A histidine sits partway along a helix of the putative sulfur carrier protein aq_1421 from Aquifex aeolicus, a polar ring among largely nonpolar neighbours. That helix forms one side of our target site, and another, bearing a cluster of charged residues, lies alongside. All structures here are computed, and the effect of each swap is inferred from how a prediction rates the interface, with nothing measured.

Target sequence: MENVKEDRTLDLSGLSCPLPVVMTSETMRKMEEGQVLKVISTDPGFERDIWSWAKQSGNILLKVEKEDGKTIAYIKKASEAHEPSLWYWIKFHSLGVKLHIRQFCIQINPFVKKPTHFITFSAISEGTRAEKELKKLGEKDAVLIPIPDEIDPRCGVVLAVHGEKKAREIYEKLKDMDIAVEAIYEKKGKEYERVYP

Starting minibinder, 93 residues: GMSLAEKFKKLRKRLIAILKSDNMKEELERAMEEYEDEFERMYKVPELREFMDLGKEGYDLGFENGYYRNAVEQAIFVVVFLELYAEREEEKQ

Predicted starting complex, target first:
Amino acid sequence: MENVKEDRTLDLSGLSCPLPVVMTSETMRKMEEGQVLKVISTDPGFERDIWSWAKQSGNILLKVEKEDGKTIAYIKKASEAHEPSLWYWIKFHSLGVKLHIRQFCIQINPFVKKPTHFITFSAISEGTRAEKELKKLGEKDAVLIPIPDEIDPRCGVVLAVHGEKKAREIYEKLKDMDIAVEAIYEKKGKEYERVYP
Amino acid sequence: GMSLAEKFKKLRKRLIAILKSDNMKEELERAMEEYEDEFERMYKVPELREFMDLGKEGYDLGFENGYYRNAVEQAIFVVVFLELYAEREEEKQ
Repeated sequence: MENVKEDRTLDLSGLSCPLPVVMTSETMRKMEEGQVLKVISTDPGFERDIWSWAKQSGNILLKVEKEDGKTIAYIKKASEAHEPSLWYWIKFHSLGVKLHIRQFCIQINPFVKKPTHFITFSAISEGTRAEKELKKLGEKDAVLIPIPDEIDPRCGVVLAVHGEKKAREIYEKLKDMDIAVEAIYEKKGKEYERVYP
Repeated sequence: GMSLAEKFKKLRKRLIAILKSDNMKEELERAMEEYEDEFERMYKVPELREFMDLGKEGYDLGFENGYYRNAVEQAIFVVVFLELYAEREEEKQ
């Protein structure tokens, strides 16, 4: 691979999504055009997340290397790059905290029936829109939680539902509303299997 | 001294190391007690209050129920944003 000389190194090992991209974004905001940031991450979704972030912000992803469970990205600050504001990240992360608390409460309560089916979305915004619309329709069985790493290691959300019949009903209802649903996964032990479509 | 941003950066790295510890509960408890003044200072920032309240709820839920790894991860989430906020405020000076 071509040797790339970085101006700064950011070691984000041990941080889970969305934190590696958030810290990368804030570090890049302080950098000057043409400077190169080397980012080290152990988060399995980082490569996809950093590629998406680079595309959206207009920064240049020079290369990505993988080494012993690490992803190393080199990003060049572009002349017209636009990184999201810190307040955008605080709002986004506050949603993540709320969803993790919700998932944890479901997990630790022995009197709560655990969800069996999980509807995936093309984007987090589609998932939040789906929950909002289902609430308006009086649906009480679908709750938004973080996407399990076993389904997708990148940042995301799913609607957790009890039973395949209900999950298919909700999936089709959301599709009729032009919400970008992708798939339904069924939890089988520690694994998740795509069961619809 | 060490700036507020540098203090939170140090705490972040300490919390990541605690994830690998055989003595997670005690190390987490000590770390959070040592930085109590720094958290209190950030809690006085009105824009951060709701975020920090959410973070504390998640942390307490994990800690009080014996899920110390979850509590550490929740602390890391909060501390990263406090670090970034402190850095931004220091840039204004």

The histidine is target H93. Binder helix 3 follows its helix from target W87 to F104, while binder helix 4 reaches from H93 to the target's charged E26, R29 and K30. Binder helix 1 meets the target loop around L15. Each variant is made from the parent, meaning the best design so far.

The first variant combines L61V, Y67L and R88Q, and is a poorer predicted binder than the start. On binder helix 4, R88 forms a salt bridge with target E26, despite the like charge of target R29 nearby. Neutral glutamine loses that bridge. The smaller V61 on helix 3 and L67 in the following loop still touch target F104, but position 67 no longer reaches target I108. Either loss could matter, and the start remains the parent.

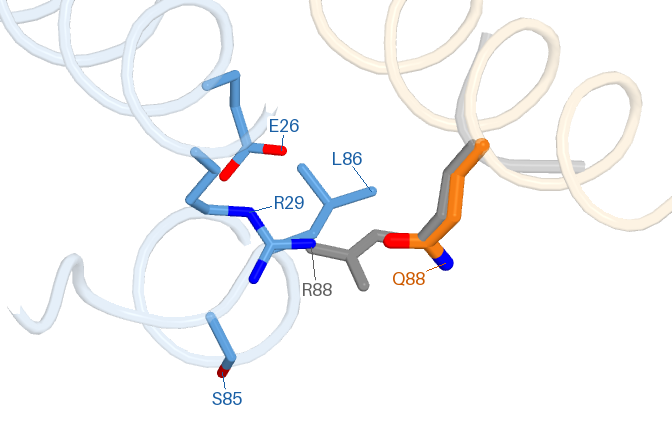
R88Q beside target E26, R29 and L86, with the old side chain gray, the new one orange and target residues blue. The close-ups each come from a single predicted structure, whose polar contacts are dashed; only those that persist from model to model count as bonds in the text.

With L54Q, L61V and E91Y, the design is predicted to bind worse. L54 on binder helix 3 lies against target S94, V97 and K98, whereas glutamine offers only a hydrogen bond to S94. At the end of helix 4, Y91 still touches target K30 but cannot keep glutamate's salt bridges to R29 and K30. Binder V61 stays on target F104. The new hydrogen bond plausibly fails to repay the lost packing, though the swaps are not separated.

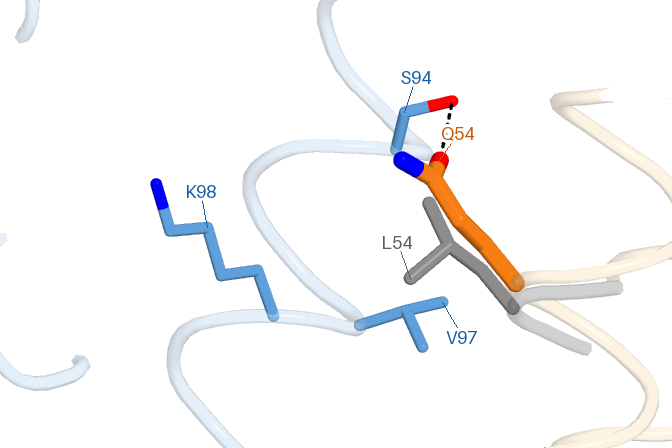
L54Q with target S94, V97 and K98.

Next come I16Y, G62L and N65Y, which make a poorer predicted binder. On binder helix 1, Y16 touches target L15 just as isoleucine does. On helix 3, L62 and Y65 turn glancing approaches into packing, both against target F104 and Y65 against I108 too. Elsewhere, binder R12 leaves target M23, binder Y67 leaves I108, and binder E91 loses its bridge to target K30. Added bulk may gain contact locally while disturbing the wider fit.

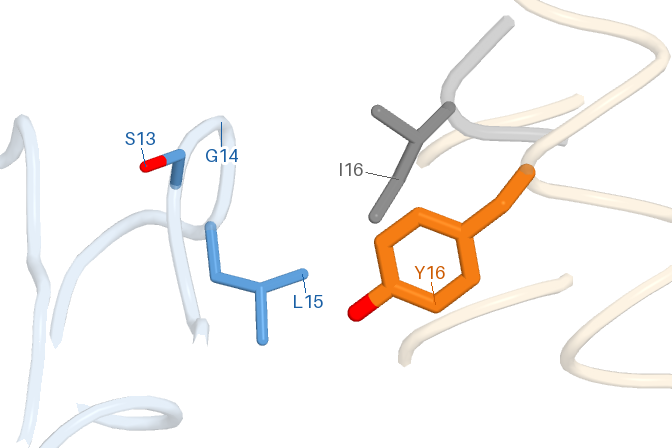
I16Y beside target S13, G14 and L15.

The variant carrying E47M and E91W is predicted to bind about as well as the parent, and is not kept. Methionine on binder helix 3 takes over glutamate's contact with target W87. Binder W91 finds no stable partner, so the bridges to target R29 and K30 disappear. Those bridges may be worth little, as is common for exposed charge pairs, or M47 and small packing changes may offset their loss.

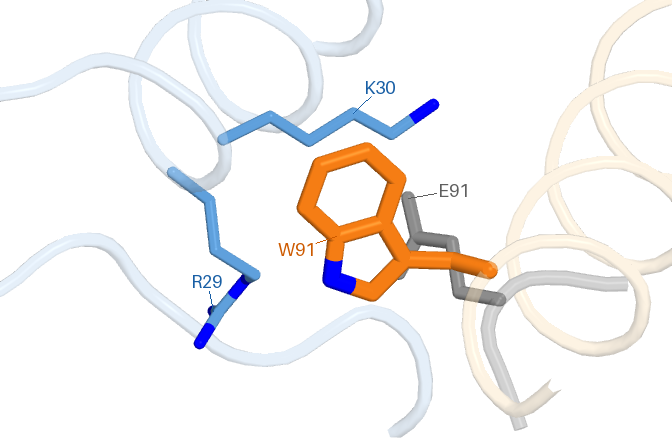
E91W with target R29 and K30.

Together, L54Y, E83W and E87W give a far poorer predicted binder. The complex cannot be modelled reliably, so we have only the old contacts to reason from. Binder L54 fits against target S94, V97 and K98, where tyrosine may be too large. On helix 4, E83 grazes target M23 and E87 pairs with target K30, a salt bridge that tryptophan cannot make. Any of these large rings could be responsible.

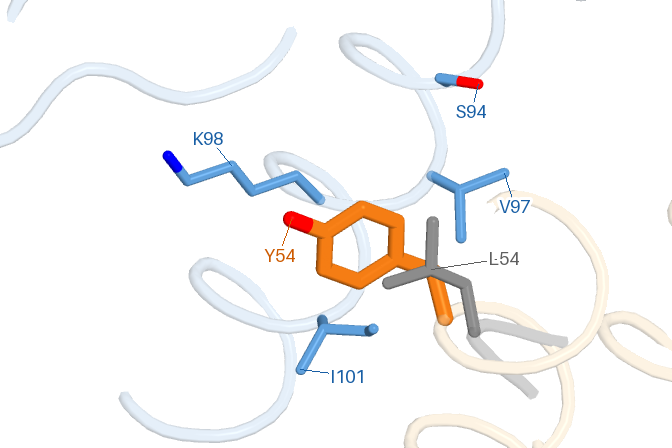
L54Y with target S94, V97, K98 and I101.

Pairing Y67V with F81E yields a variant predicted to bind far worse, again with no trustworthy placement on the target. In the parent, Y67 rests on target F104 and I108, while F81 on helix 4 fills a pocket lined by target L19, V22, L86, W89, I90 and H93. Burying a carboxylate in such a greasy space is costly, which makes F81E the likelier cause, although Y67V may contribute.

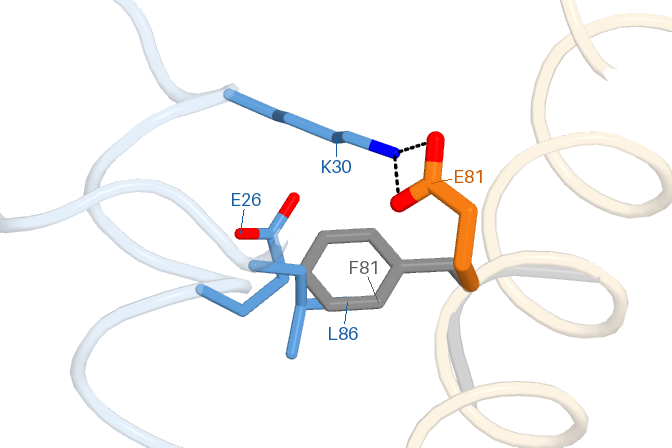
F81E with target E26, K30 and L86, the old binder overlaid on the new pose.

The swaps N70Y and L84R, both on helix 4, produce a far poorer predicted binder. Position 70 goes from brushing target F104 to lying against target H100. R84 keeps leucine's contacts with target E26 and L86 and adds a salt bridge to E26, but its charge comes close to target R29 and K30. The whole binder shifts, losing among others the contact of its E47 with target W87. Repulsion is one possible cause: a new charge feels all its neighbours.

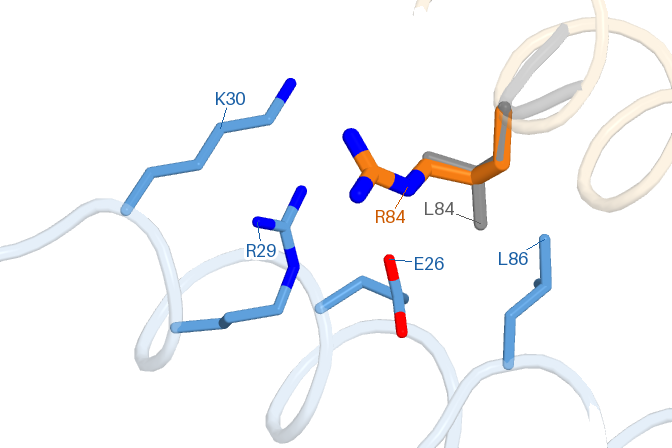
L84R with target E26, R29, K30 and L86, the old binder overlaid on the new pose.

Still working from the start, L19K, G62L and F81M give a slightly better predicted binder. On binder helix 1, L19 hardly reaches target G14, but lysine donates a hydrogen bond to its backbone. Binder L62 gains packing on target F104. Binder M81 covers less of the pocket than phenylalanine, touching target V22 and W89, yet keeps it nonpolar. The net gain could conceal a loss at one position. This variant becomes the parent, with all three swaps.

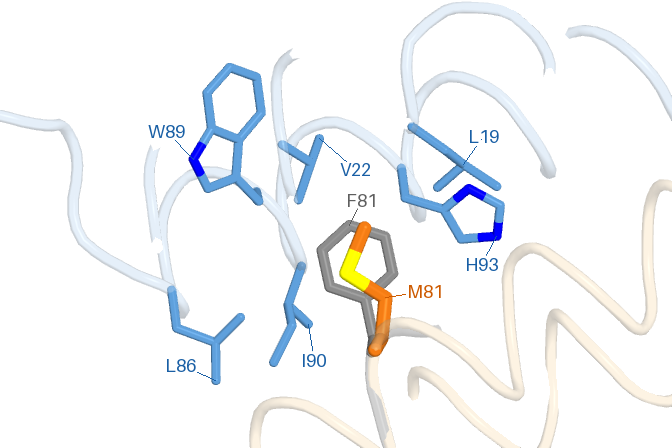
F81M among target L19, V22, L86, W89, I90 and H93.

Adding R41E, Q74E and F77E makes a design that is predicted to bind better. On binder helix 4, position 74 exchanges packing on target V97 for a hydrogen bond to target H93. E77 keeps phenylalanine's contacts with target L19 and H93, though not with P18. Carboxylates can accept hydrogen bonds from histidine, which may explain why they suit this spot. Position 41 on helix 2 has no lasting target contact before or after, but an indirect effect is possible. All three glutamates pass into the new parent.

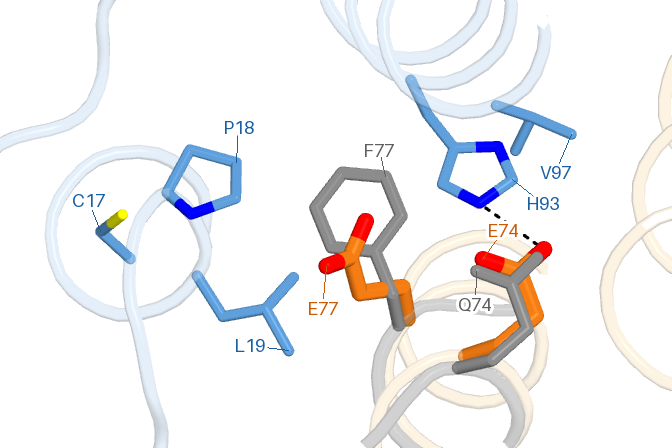
F77E and Q74E with target P18, L19, H93 and V97.

The variant with L62Y and M81F is a slightly better predicted binder. In the current parent, L62 no longer holds steadily to the target, and tyrosine regains contact with target F104. Restoring binder F81 adds target L86 and H93 to the V22, W89 and I90 that methionine now touches. Binder E74 loses its hydrogen bond to H93, so fuller aromatic packing at one or both sites probably supplies the gain. Both swaps are carried forward.

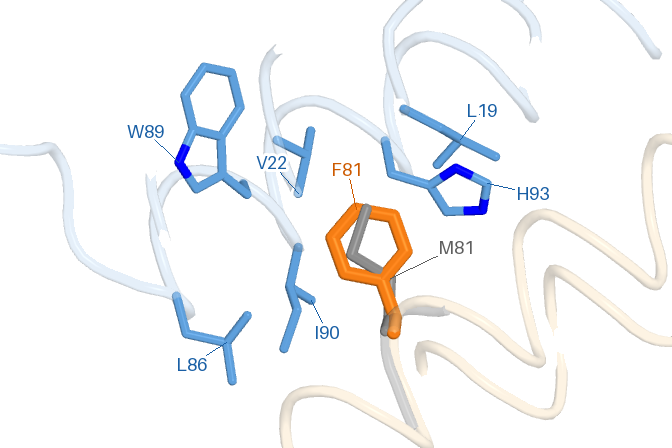
M81F among target L19, V22, L86, W89, I90 and H93.

On this parent, M2E and Y62A make a variant predicted to bind worse. Position 2, in the binder's opening loop, has no settled target contact in either form. Alanine at 62 is too short to reach target F104, and farther off, binder L48 and Y85 lose their hold on target W87. The hydrogen bond from binder E74 to target H93 returns without rescuing the design. The result suggests that the ring at 62 is useful.

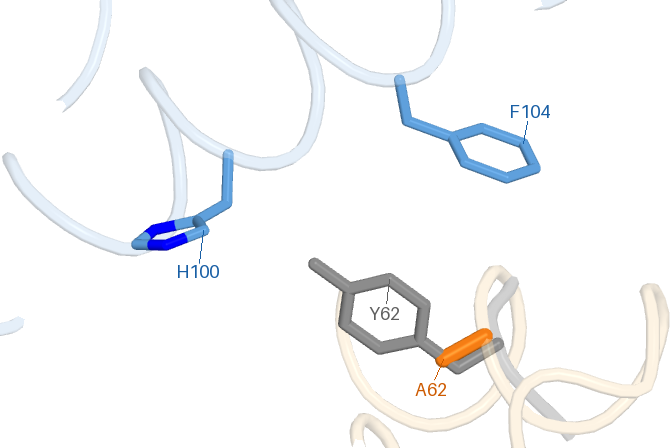
Y62A with target H100 and F104.

Combining I16T and E87D gives a slightly poorer predicted binder. Binder I16 covers target G14 and L15, while the smaller, more polar threonine keeps only G14. Binder D87 preserves the salt bridge to target K30, although binder E91 loses its own bridge to that lysine. These modest losses fit a modest decline, and the parent stands.

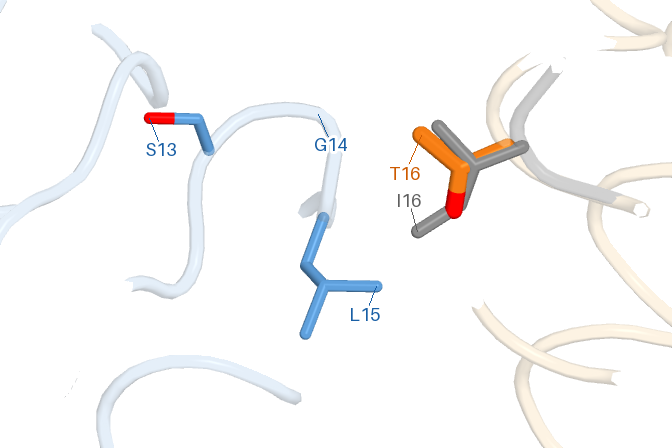
I16T beside target S13, G14 and L15.

With F51H, Y62G and N65V, all on helix 3, the binder is predicted to bind worse. H51 keeps phenylalanine's contacts with target I90 and H93 and adds a hydrogen bond to H93, while V65 touches target F104 as asparagine does. Glycine at 62 gives up F104, and binder L54 and L61 slip off target V97 and I101, respectively. Removing Y62 again accompanies a decline, though greater polarity at 51 may also carry a cost.

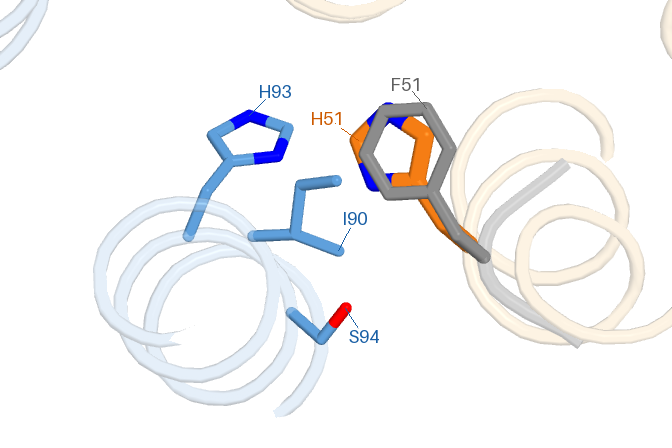
F51H with target I90, H93 and S94.

A variant bearing I16L, L61W and E74N is a poorer predicted binder. Binder L16 retains target G14 and L15. W61 stays on target F104 but trades I101 for I108, and binder E57 and N65 lose their contacts nearby. Binder N74 only skims target V97, where glutamate packs, and removes a negative charge near target H93. Crowding on helix 3 and the shorter, neutral residue at 74 are both reasonable explanations.

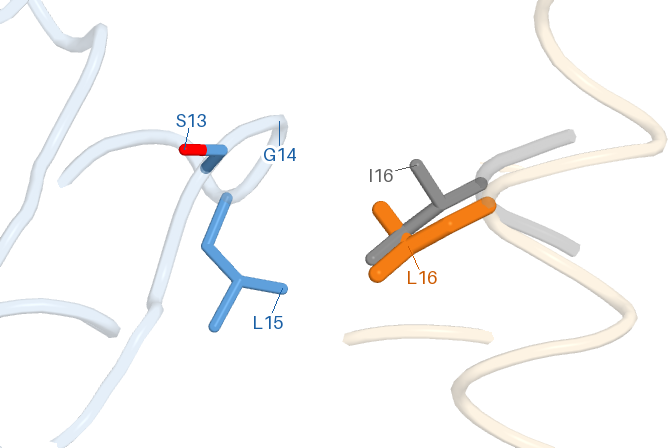
I16L beside target S13, G14 and L15.

The best design is therefore the parent established by L62Y and M81F. It differs from the start by L19K, R41E, G62Y, Q74E and F77E, and is a far better predicted binder, with a confidently modelled interface.

Final sequence: GMSLAEKFKKLRKRLIAIKKSDNMKEELERAMEEYEDEFEEMYKVPELREFMDLGKEGYDLYFENGYYRNAVEEAIEVVVFLELYAEREEEKQ

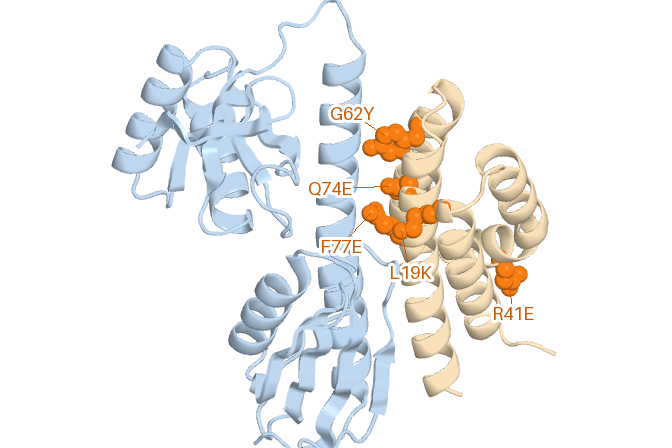
The final complex, with the target pale blue, the binder pale orange and side chains that differ from the start as orange spheres.

The predictions favor a nonpolar anchor at binder position 81, in the pocket formed by target V22, L86, W89, I90 and H93. Phenylalanine fills it well, and methionine is tolerated. Nearby they favor glutamates at binder 74 and 77, introduced together: in the final model, E74 rests on target V97 and E77 hydrogen bonds to target H93. Along helix 3, the favored set is F51, L54 and L61 against the target's nonpolar helical face, with Y62 on target F104. Helix 1 offers the nonpolar I16 to target L15 and the donor K19 to the backbone of target G14. Binder E87 and E91 complement target K30 and R29, though E91 appears replaceable.

The changes to avoid are less certain, since each comes bundled with others. The predictions disfavor designs with a charge in the pocket at binder 81, a positive residue at 84 beside target R29 and K30, a polar or oversized replacement for binder L54, valine or tryptophan at 61, or a tiny residue in place of Y62.